Scientist: The target is a thioredoxin-like protein from the Chryseobacterium group: MKTKITTSILLLFFTFSFSQQKYDDWEIAKKESQISNKKILIILTGSEWCKPCVKMEKNVIENTEFISYANLNLIILEINLKRHMDYDTKLVKDYVYFRDKYQANSLPSLILVNSEGKEISKISTGLNSLEKIMKELIKYK

The starting nanobody, numbered sequentially along its chain, is: QVQLVETGGGLVQPGGSLRLSCTASGFTFSDYSMTWYRQAPGKQRELVAVIDYGDGSTNYTDSVRGRFTISRDNTKNMVYLQMNSLKPEDTAVYYCNVPYSKSWGQGTQVTVSS

Here is the predicted structure of the unmutated complex.
Amino acid sequence: MKTKITTSILLLFFTFSFSQQKYDDWEIAKKESQISNKKILIILTGSEWCKPCVKMEKNVIENTEFISYANLNLIILEINLKRHMDYDTKLVKDYVYFRDKYQANSLPSLILVNSEGKEISKISTGLNSLEKIMKELIKYK
Amino acid sequence: QVQLVETGGGLVQPGGSLRLSCTASGFTFSDYSMTWYRQAPGKQRELVAVIDYGDGSTNYTDSVRGRFTISRDNTKNMVYLQMNSLKPEDTAVYYCNVPYSKSWGQGTQVTVSS
Repeated sequence: MKTKITTSILLLFFTFSFSQQKYDDWEIAKKESQISNKKILIILTGSEWCKPCVKMEKNVIENTEFISYANLNLIILEINLKRHMDYDTKLVKDYVYFRDKYQANSLPSLILVNSEGKEISKISTGLNSLEKIMKELIKYK
Repeated sequence: QVQLVETGGGLVQPGGSLRLSCTASGFTFSDYSMTWYRQAPGKQRELVAVIDYGDGSTNYTDSVRGRFTISRDNTKNMVYLQMNSLKPEDTAVYYCNVPYSKSWGQGTQVTVSS
């Protein structure tokens, strides 16, 4: 009897831990935000070539507390640039647009916006700290 | 603001060598991969070489592999390109940058001609 209860608890725990929906297209993210009435978190990053980006990914984006909060409360728009991409690609054009619109000139950057793209909050420092990021996001639940 | 200053270009004969230097400022240099690009007249800017942060892993476009060597000095915020066995098709303006920076240096002209 003890073994069966423990196994069931572990299985439920694993199903919560690893699912996160990410979008890479603004118009899709905007539609999902409008349908769900969730704010959009724009993640500008470069996980292959940017050390602070790698740290944010590991310490925050992959953390189960962040994933659980984001699945319930946010639409994630992730612009993850490879080390080299042609500037006429859509992903690079989108990066340039958001960088300039929100004055997010460093990588990584997090920008919380409403469904129309109006800036609610921007985090450009301390992005390897789960506590700092969650504290800021929770303010706008 | 990101600033890049490229130096070391010049006129050389085929088979010759040059060493390009790049001084970078306005960001934490050691945290980012650095890249050399080149642009020949009438052509798009193309990737030449990359050096990653951390362990300094390198990669090169096929046309320069084995002839060019990228290196970096994190204490001086510098990236270098050693160019050996130069060919006429290496003639271009050479630029260094952090990926996706909106700032570019003036570049340095390399001309390989007999």

Colleague: All structures and binding effects here are computed predictions, not laboratory measurements.

Scientist: Binder D31 contacts target K51 and P52, Y32 contacts target W49, C50, P52 and L107, and S33 hydrogen-bonds to W49. Evaluate D31->P/Y32->D/S33->A: better binder, worse, or equivalent?

Colleague: Far worse in prediction, with no reliable placement on the target, so the parent stays. Proline may distort CDR1 while aspartate removes aromatic packing, but the changes aren't separated.

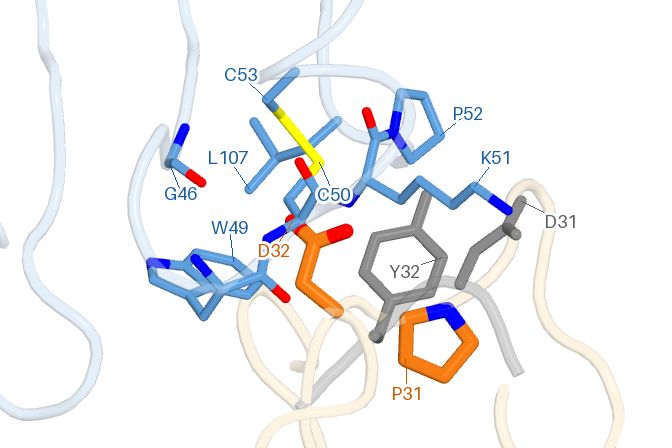
Y32->D and D31->P overlaid on the parent's pose near target W49, K51 and P52, with old side chains gray, new ones orange and target residues blue. Each close-up shows one of several predicted models, with close polar atoms joined by dashes; the text follows the consensus of the predictions, so the two can differ.

Scientist: Binder T58 has no steady contact, Y100 lies against target W49, Y87 and Y95 and bonds to the K82 and M85 backbones, and K102 pairs with target D100 beside R99. Classify T58->S/Y100->F/K102->F: enhancing, neutral, or detrimental?

Colleague: Enhancing for predicted affinity, and this becomes the parent. The pose shifts: F100 meets target W49 and L107, while F102 nestles among target L81, Y87, V92, Y95 and V96. Binder N97 and W104 also gain Y87, and Y37 bonds to target H84. Covering this hydrophobic patch and removing a positive charge near R99 plausibly help, though neither is isolated.

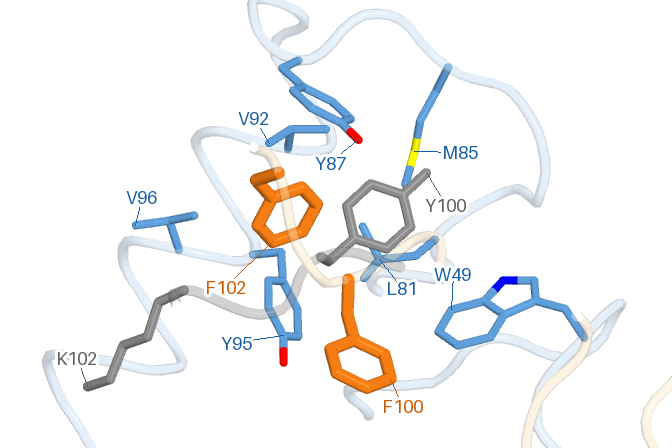
Y100->F and K102->F with target W49, Y87, V92 and Y95.

Scientist: Binder N97 hydrogen-bonds to target Y87, and F100 touches target W49 and L107. Is binding impaired by N97->M/F100->L?

Colleague: Yes, predicted binding is impaired. L100 keeps both partners, but M97 only grazes target R83 and Y87, and binder Y37 loses its bond to target H84. The missing hydrogen bonds or aromatic ring could be responsible.

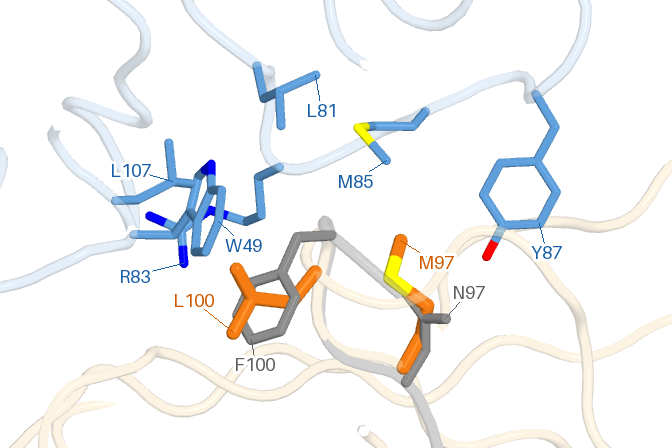
F100->L and N97->M with target W49, Y87 and L107.

Scientist: Binder V50 rests against target R83, and S101 brushes target Y87. Is V50->D/S101->N better, worse, or equivalent?

Colleague: A better predicted binder, and both changes carry forward. D50 contacts R83 and hydrogen-bonds to target H84, while N101 bonds through its backbone to Y87. A carboxylate probably suits this arginine and histidine pair better than valine does.

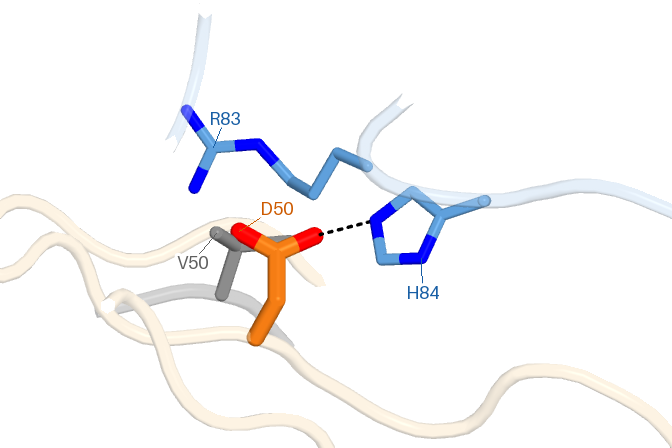
V50->D with target R83 and H84.

Scientist: Binder S33 bonds to target W49 and R83, and D50 to target H84. How would you classify S33->D/D50->N?

Colleague: Neutral for predicted affinity, so the parent stays. D33 gains a salt bridge to R83, but binder D52 loses its own, and N50 lacks the H84 bond. Relocating the negative charge seems an even trade.

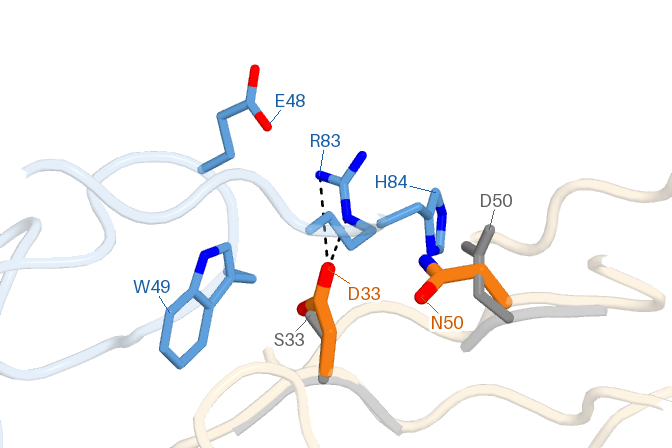
S33->D and D50->N with target W49, R83 and H84.

Scientist: With S33 and D50 making those same bonds, and binder Y53 against target W49 and K51, does S33->R/D50->N/Y53->F impair binding?

Colleague: Yes, severely in the prediction, and no dependable pose emerges. Since N50 is tolerated alongside D33, a likely culprit is the arginine crowding and repelling target R83.

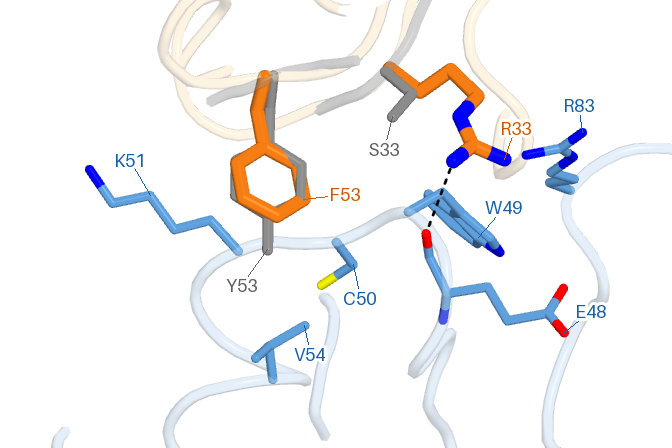
S33->R and Y53->F with target W49, K51 and R83.

Scientist: Binder D50 holds target R83 and H84, F100 touches target W49 and L107, and F102 covers the hydrophobic patch. Evaluate D50->V/F100->I/F102->N.

Colleague: A far worse predicted binder. V50 loses H84, I100 merely skims the surface, and N102 retains only target V96. Binder S33 also loses its R83 bond. Weakening polar and aromatic contacts together probably explains the large drop.

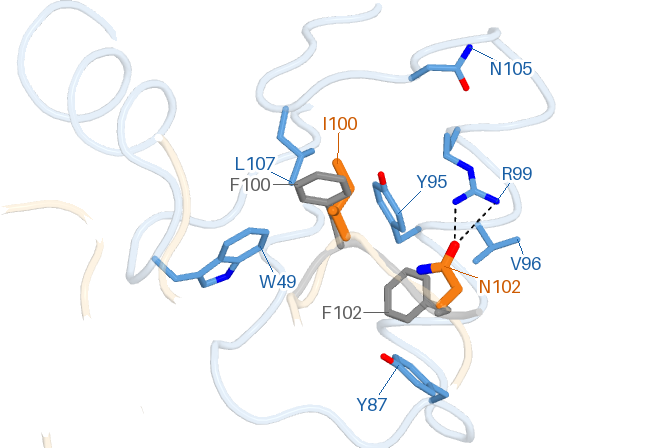
F102->N and F100->I with target W49, Y95, V96 and L107.

Scientist: Binder D50 bonds to target H84, Y53 touches target W49 and K51, and P99 meets target W49 and R83. Is D50->L/Y53->F/P99->A enhancing, neutral, or detrimental?

Colleague: Detrimental to modelled affinity. F53 adds target C50 and V54, and A99 keeps both partners, but L50 cannot bond to H84, and binder S33 releases R83. Those polar losses may outweigh the extra packing.

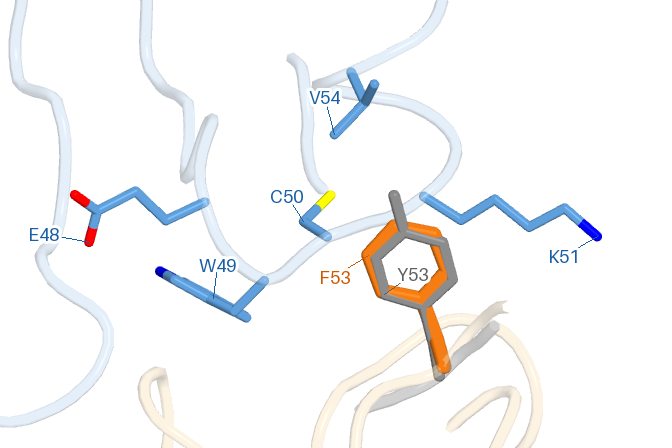
Y53->F with target W49, C50, K51 and V54.

Scientist: Binder Y32 lies against target W49 and C50. Is binding impaired by Y32->F?

Colleague: Not at all; predicted binding is enhanced, making this the parent. F32 has the same partners, so contacts don't explain the gain. The tyrosine's bond to target L107 is already gone in the shifted pose, so perhaps its hydroxyl is costly to bury.

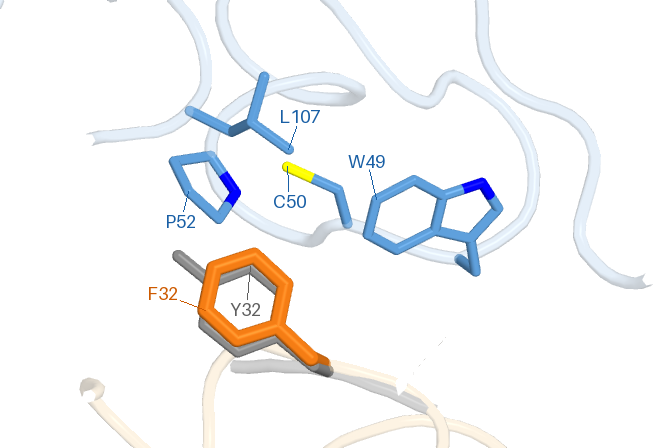
Y32->F with target W49, C50 and L107.

Scientist: Binder D31 contacts target K51 and P52, D50 now salt-bridges target R83, and F100 touches target W49 and L107. Evaluate D31->E/D50->E/F100->Y.

Colleague: A worse binder, as modelled. All three keep their partners, yet binder N97 and N101 lose their bonds to target Y87, and T35 leaves target H84. The larger side chains may nudge neighbours out of position.

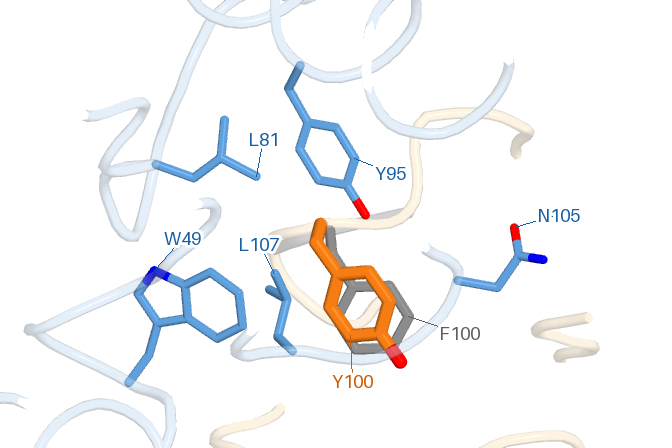
F100->Y with target W49, Y95 and L107.

Scientist: Binder N101's backbone bonds to target Y87. Classify the reversion N101->S.

Colleague: Neutral in prediction, and N101 stays. Serine only brushes Y87, while binder S33 gains a bond to the target W49 backbone. This suggests D50 supplies most of the benefit of V50->D/S101->N.

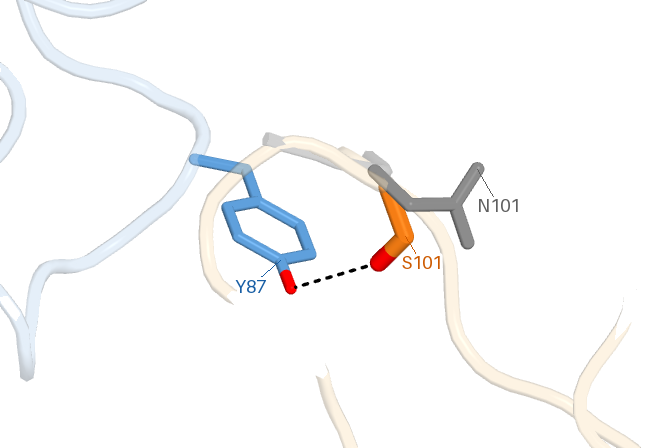
N101->S with target Y87.

Scientist: Binder P99 sits against target W49 and R83. Does P99->M impair binding?

Colleague: Yes, computed binding is impaired. M99 trades R83 for target M85, and binder Y37 switches from target H84 to Y87. Binder S33 loses R83 and T35 loses H84, so the grip on that loop may loosen.

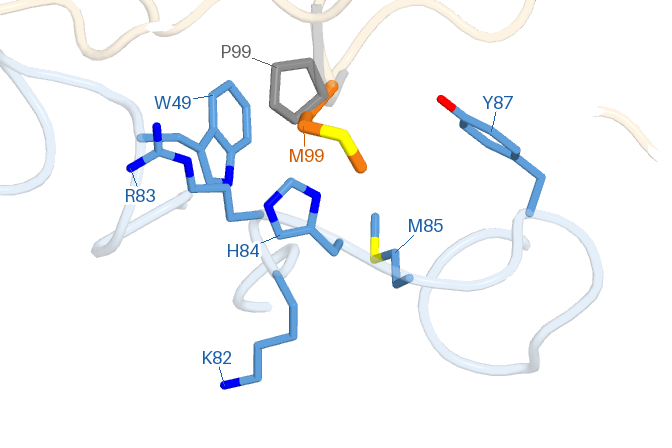
P99->M with target W49, R83, H84 and M85.

Scientist: With P99 again against target W49 and R83, and F102 on the hydrophobic patch, is P99->L/F102->N better, worse, or equivalent?

Colleague: Equivalent in prediction, so the parent stays. L99 behaves like methionine, with the same losses nearby. However, N102 keeps target V96 and bonds to target Y87 and R99, and binder R45 salt-bridges target D88. These gains may offset the missing ring.

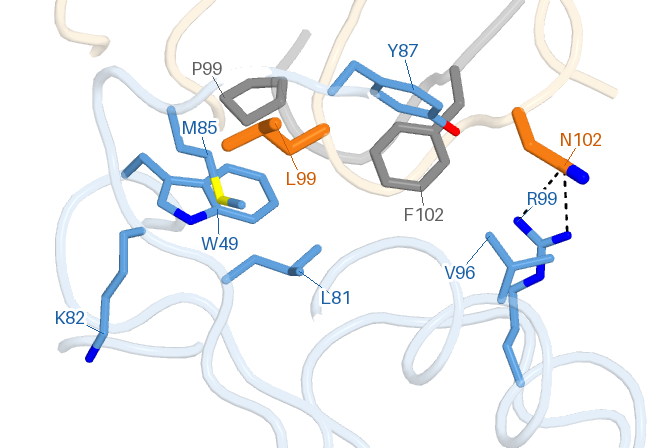
F102->N and P99->L with target W49, Y87, V96 and R99.

Scientist: Binder S103 scarcely reaches target Y87. How do you classify S103->V?

Colleague: Neutral for computed affinity, and it isn't kept. Valine makes equally little contact, so this position seems peripheral.

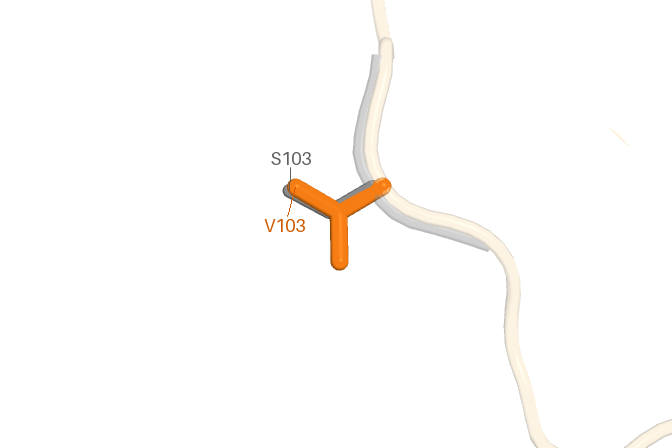
S103->V, with no target residue close enough to draw.

Scientist: Is binding impaired by P99->Y, replacing the proline against target W49 and R83?

Colleague: No, predicted binding is preserved, and the parent stays. Binder S33, T35 and Y37 lose the same contacts as with methionine, so those losses alone can't explain that design's decline. Tyrosine retains both W49 and R83, which may compensate.

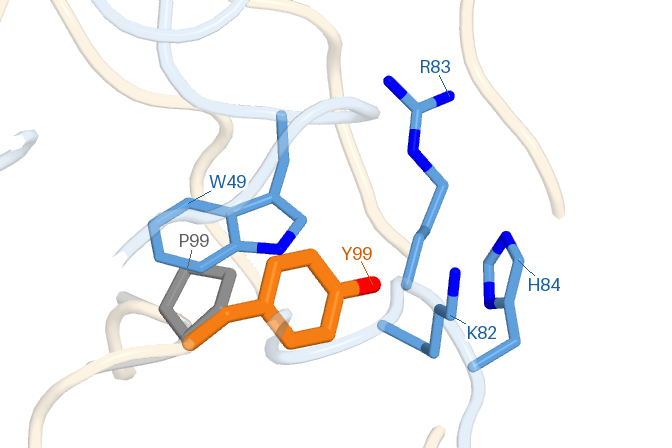
P99->Y with target W49, R83 and H84.

Scientist: Binder N97 and N101 bond to target Y87, and P99 touches target W49 and R83. Evaluate N97->M/P99->L/N101->Q.

Colleague: A far worse predicted binder. L99 keeps its partners and adds target M85, but M97 makes no stable contact, and Q101's backbone bonds to target R99 instead. Binder S33, T35 and Y37 again release target R83 and H84. Losing these along with both Y87 bonds probably exceeds what new contacts can repay.

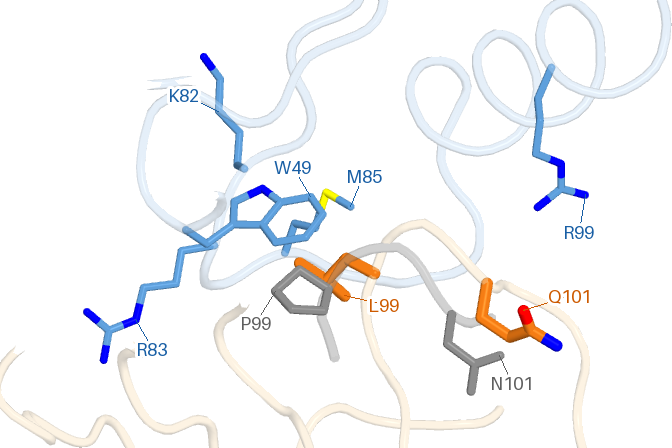
P99->L and N101->Q with target W49, R83, M85 and R99.

Scientist: Which design is best overall?

Colleague: The one carrying Y32->F/V50->D/T58->S/Y100->F/S101->N/K102->F, confidently modelled and predicted to bind far better than the start: QVQLVETGGGLVQPGGSLRLSCTASGFTFSDFSMTWYRQAPGKQRELVADIDYGDGSSNYTDSVRGRFTISRDNTKNMVYLQMNSLKPEDTAVYYCNVPFNFSWGQGTQVTVSS

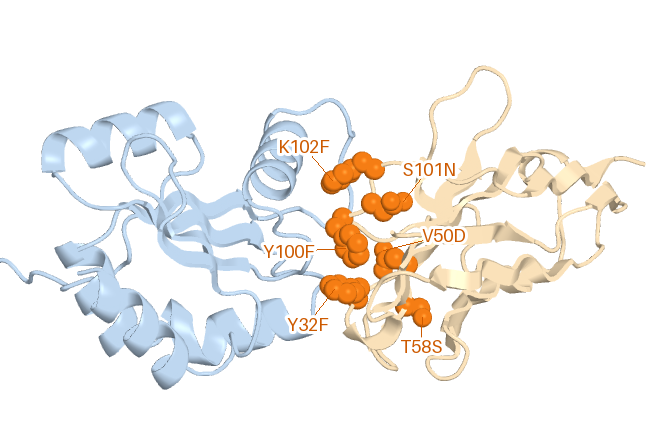
The final complex, with target pale blue, binder pale orange and changed side chains as orange spheres.

Scientist: What does this target want from a binder?

Colleague: The predictions favor aromatic packing around target W49, from binder F32, Y53 and F100. Beside target R83 and H84, they favor acidic and polar groups: binder D50, D52, S33 and Y37. Binder N97 bonds to target Y87, and F102 covers the adjoining hydrophobic patch, although asparagine is tolerated there alongside L99.

Binder positions 101 and 103 allow some variation, and 99 accepts tyrosine but fares worse with methionine. Judging from combined changes, avoid arginine at 33, aliphatic residues at 50 or 100, methionine at 97, and proline at 31 together with aspartate at 32.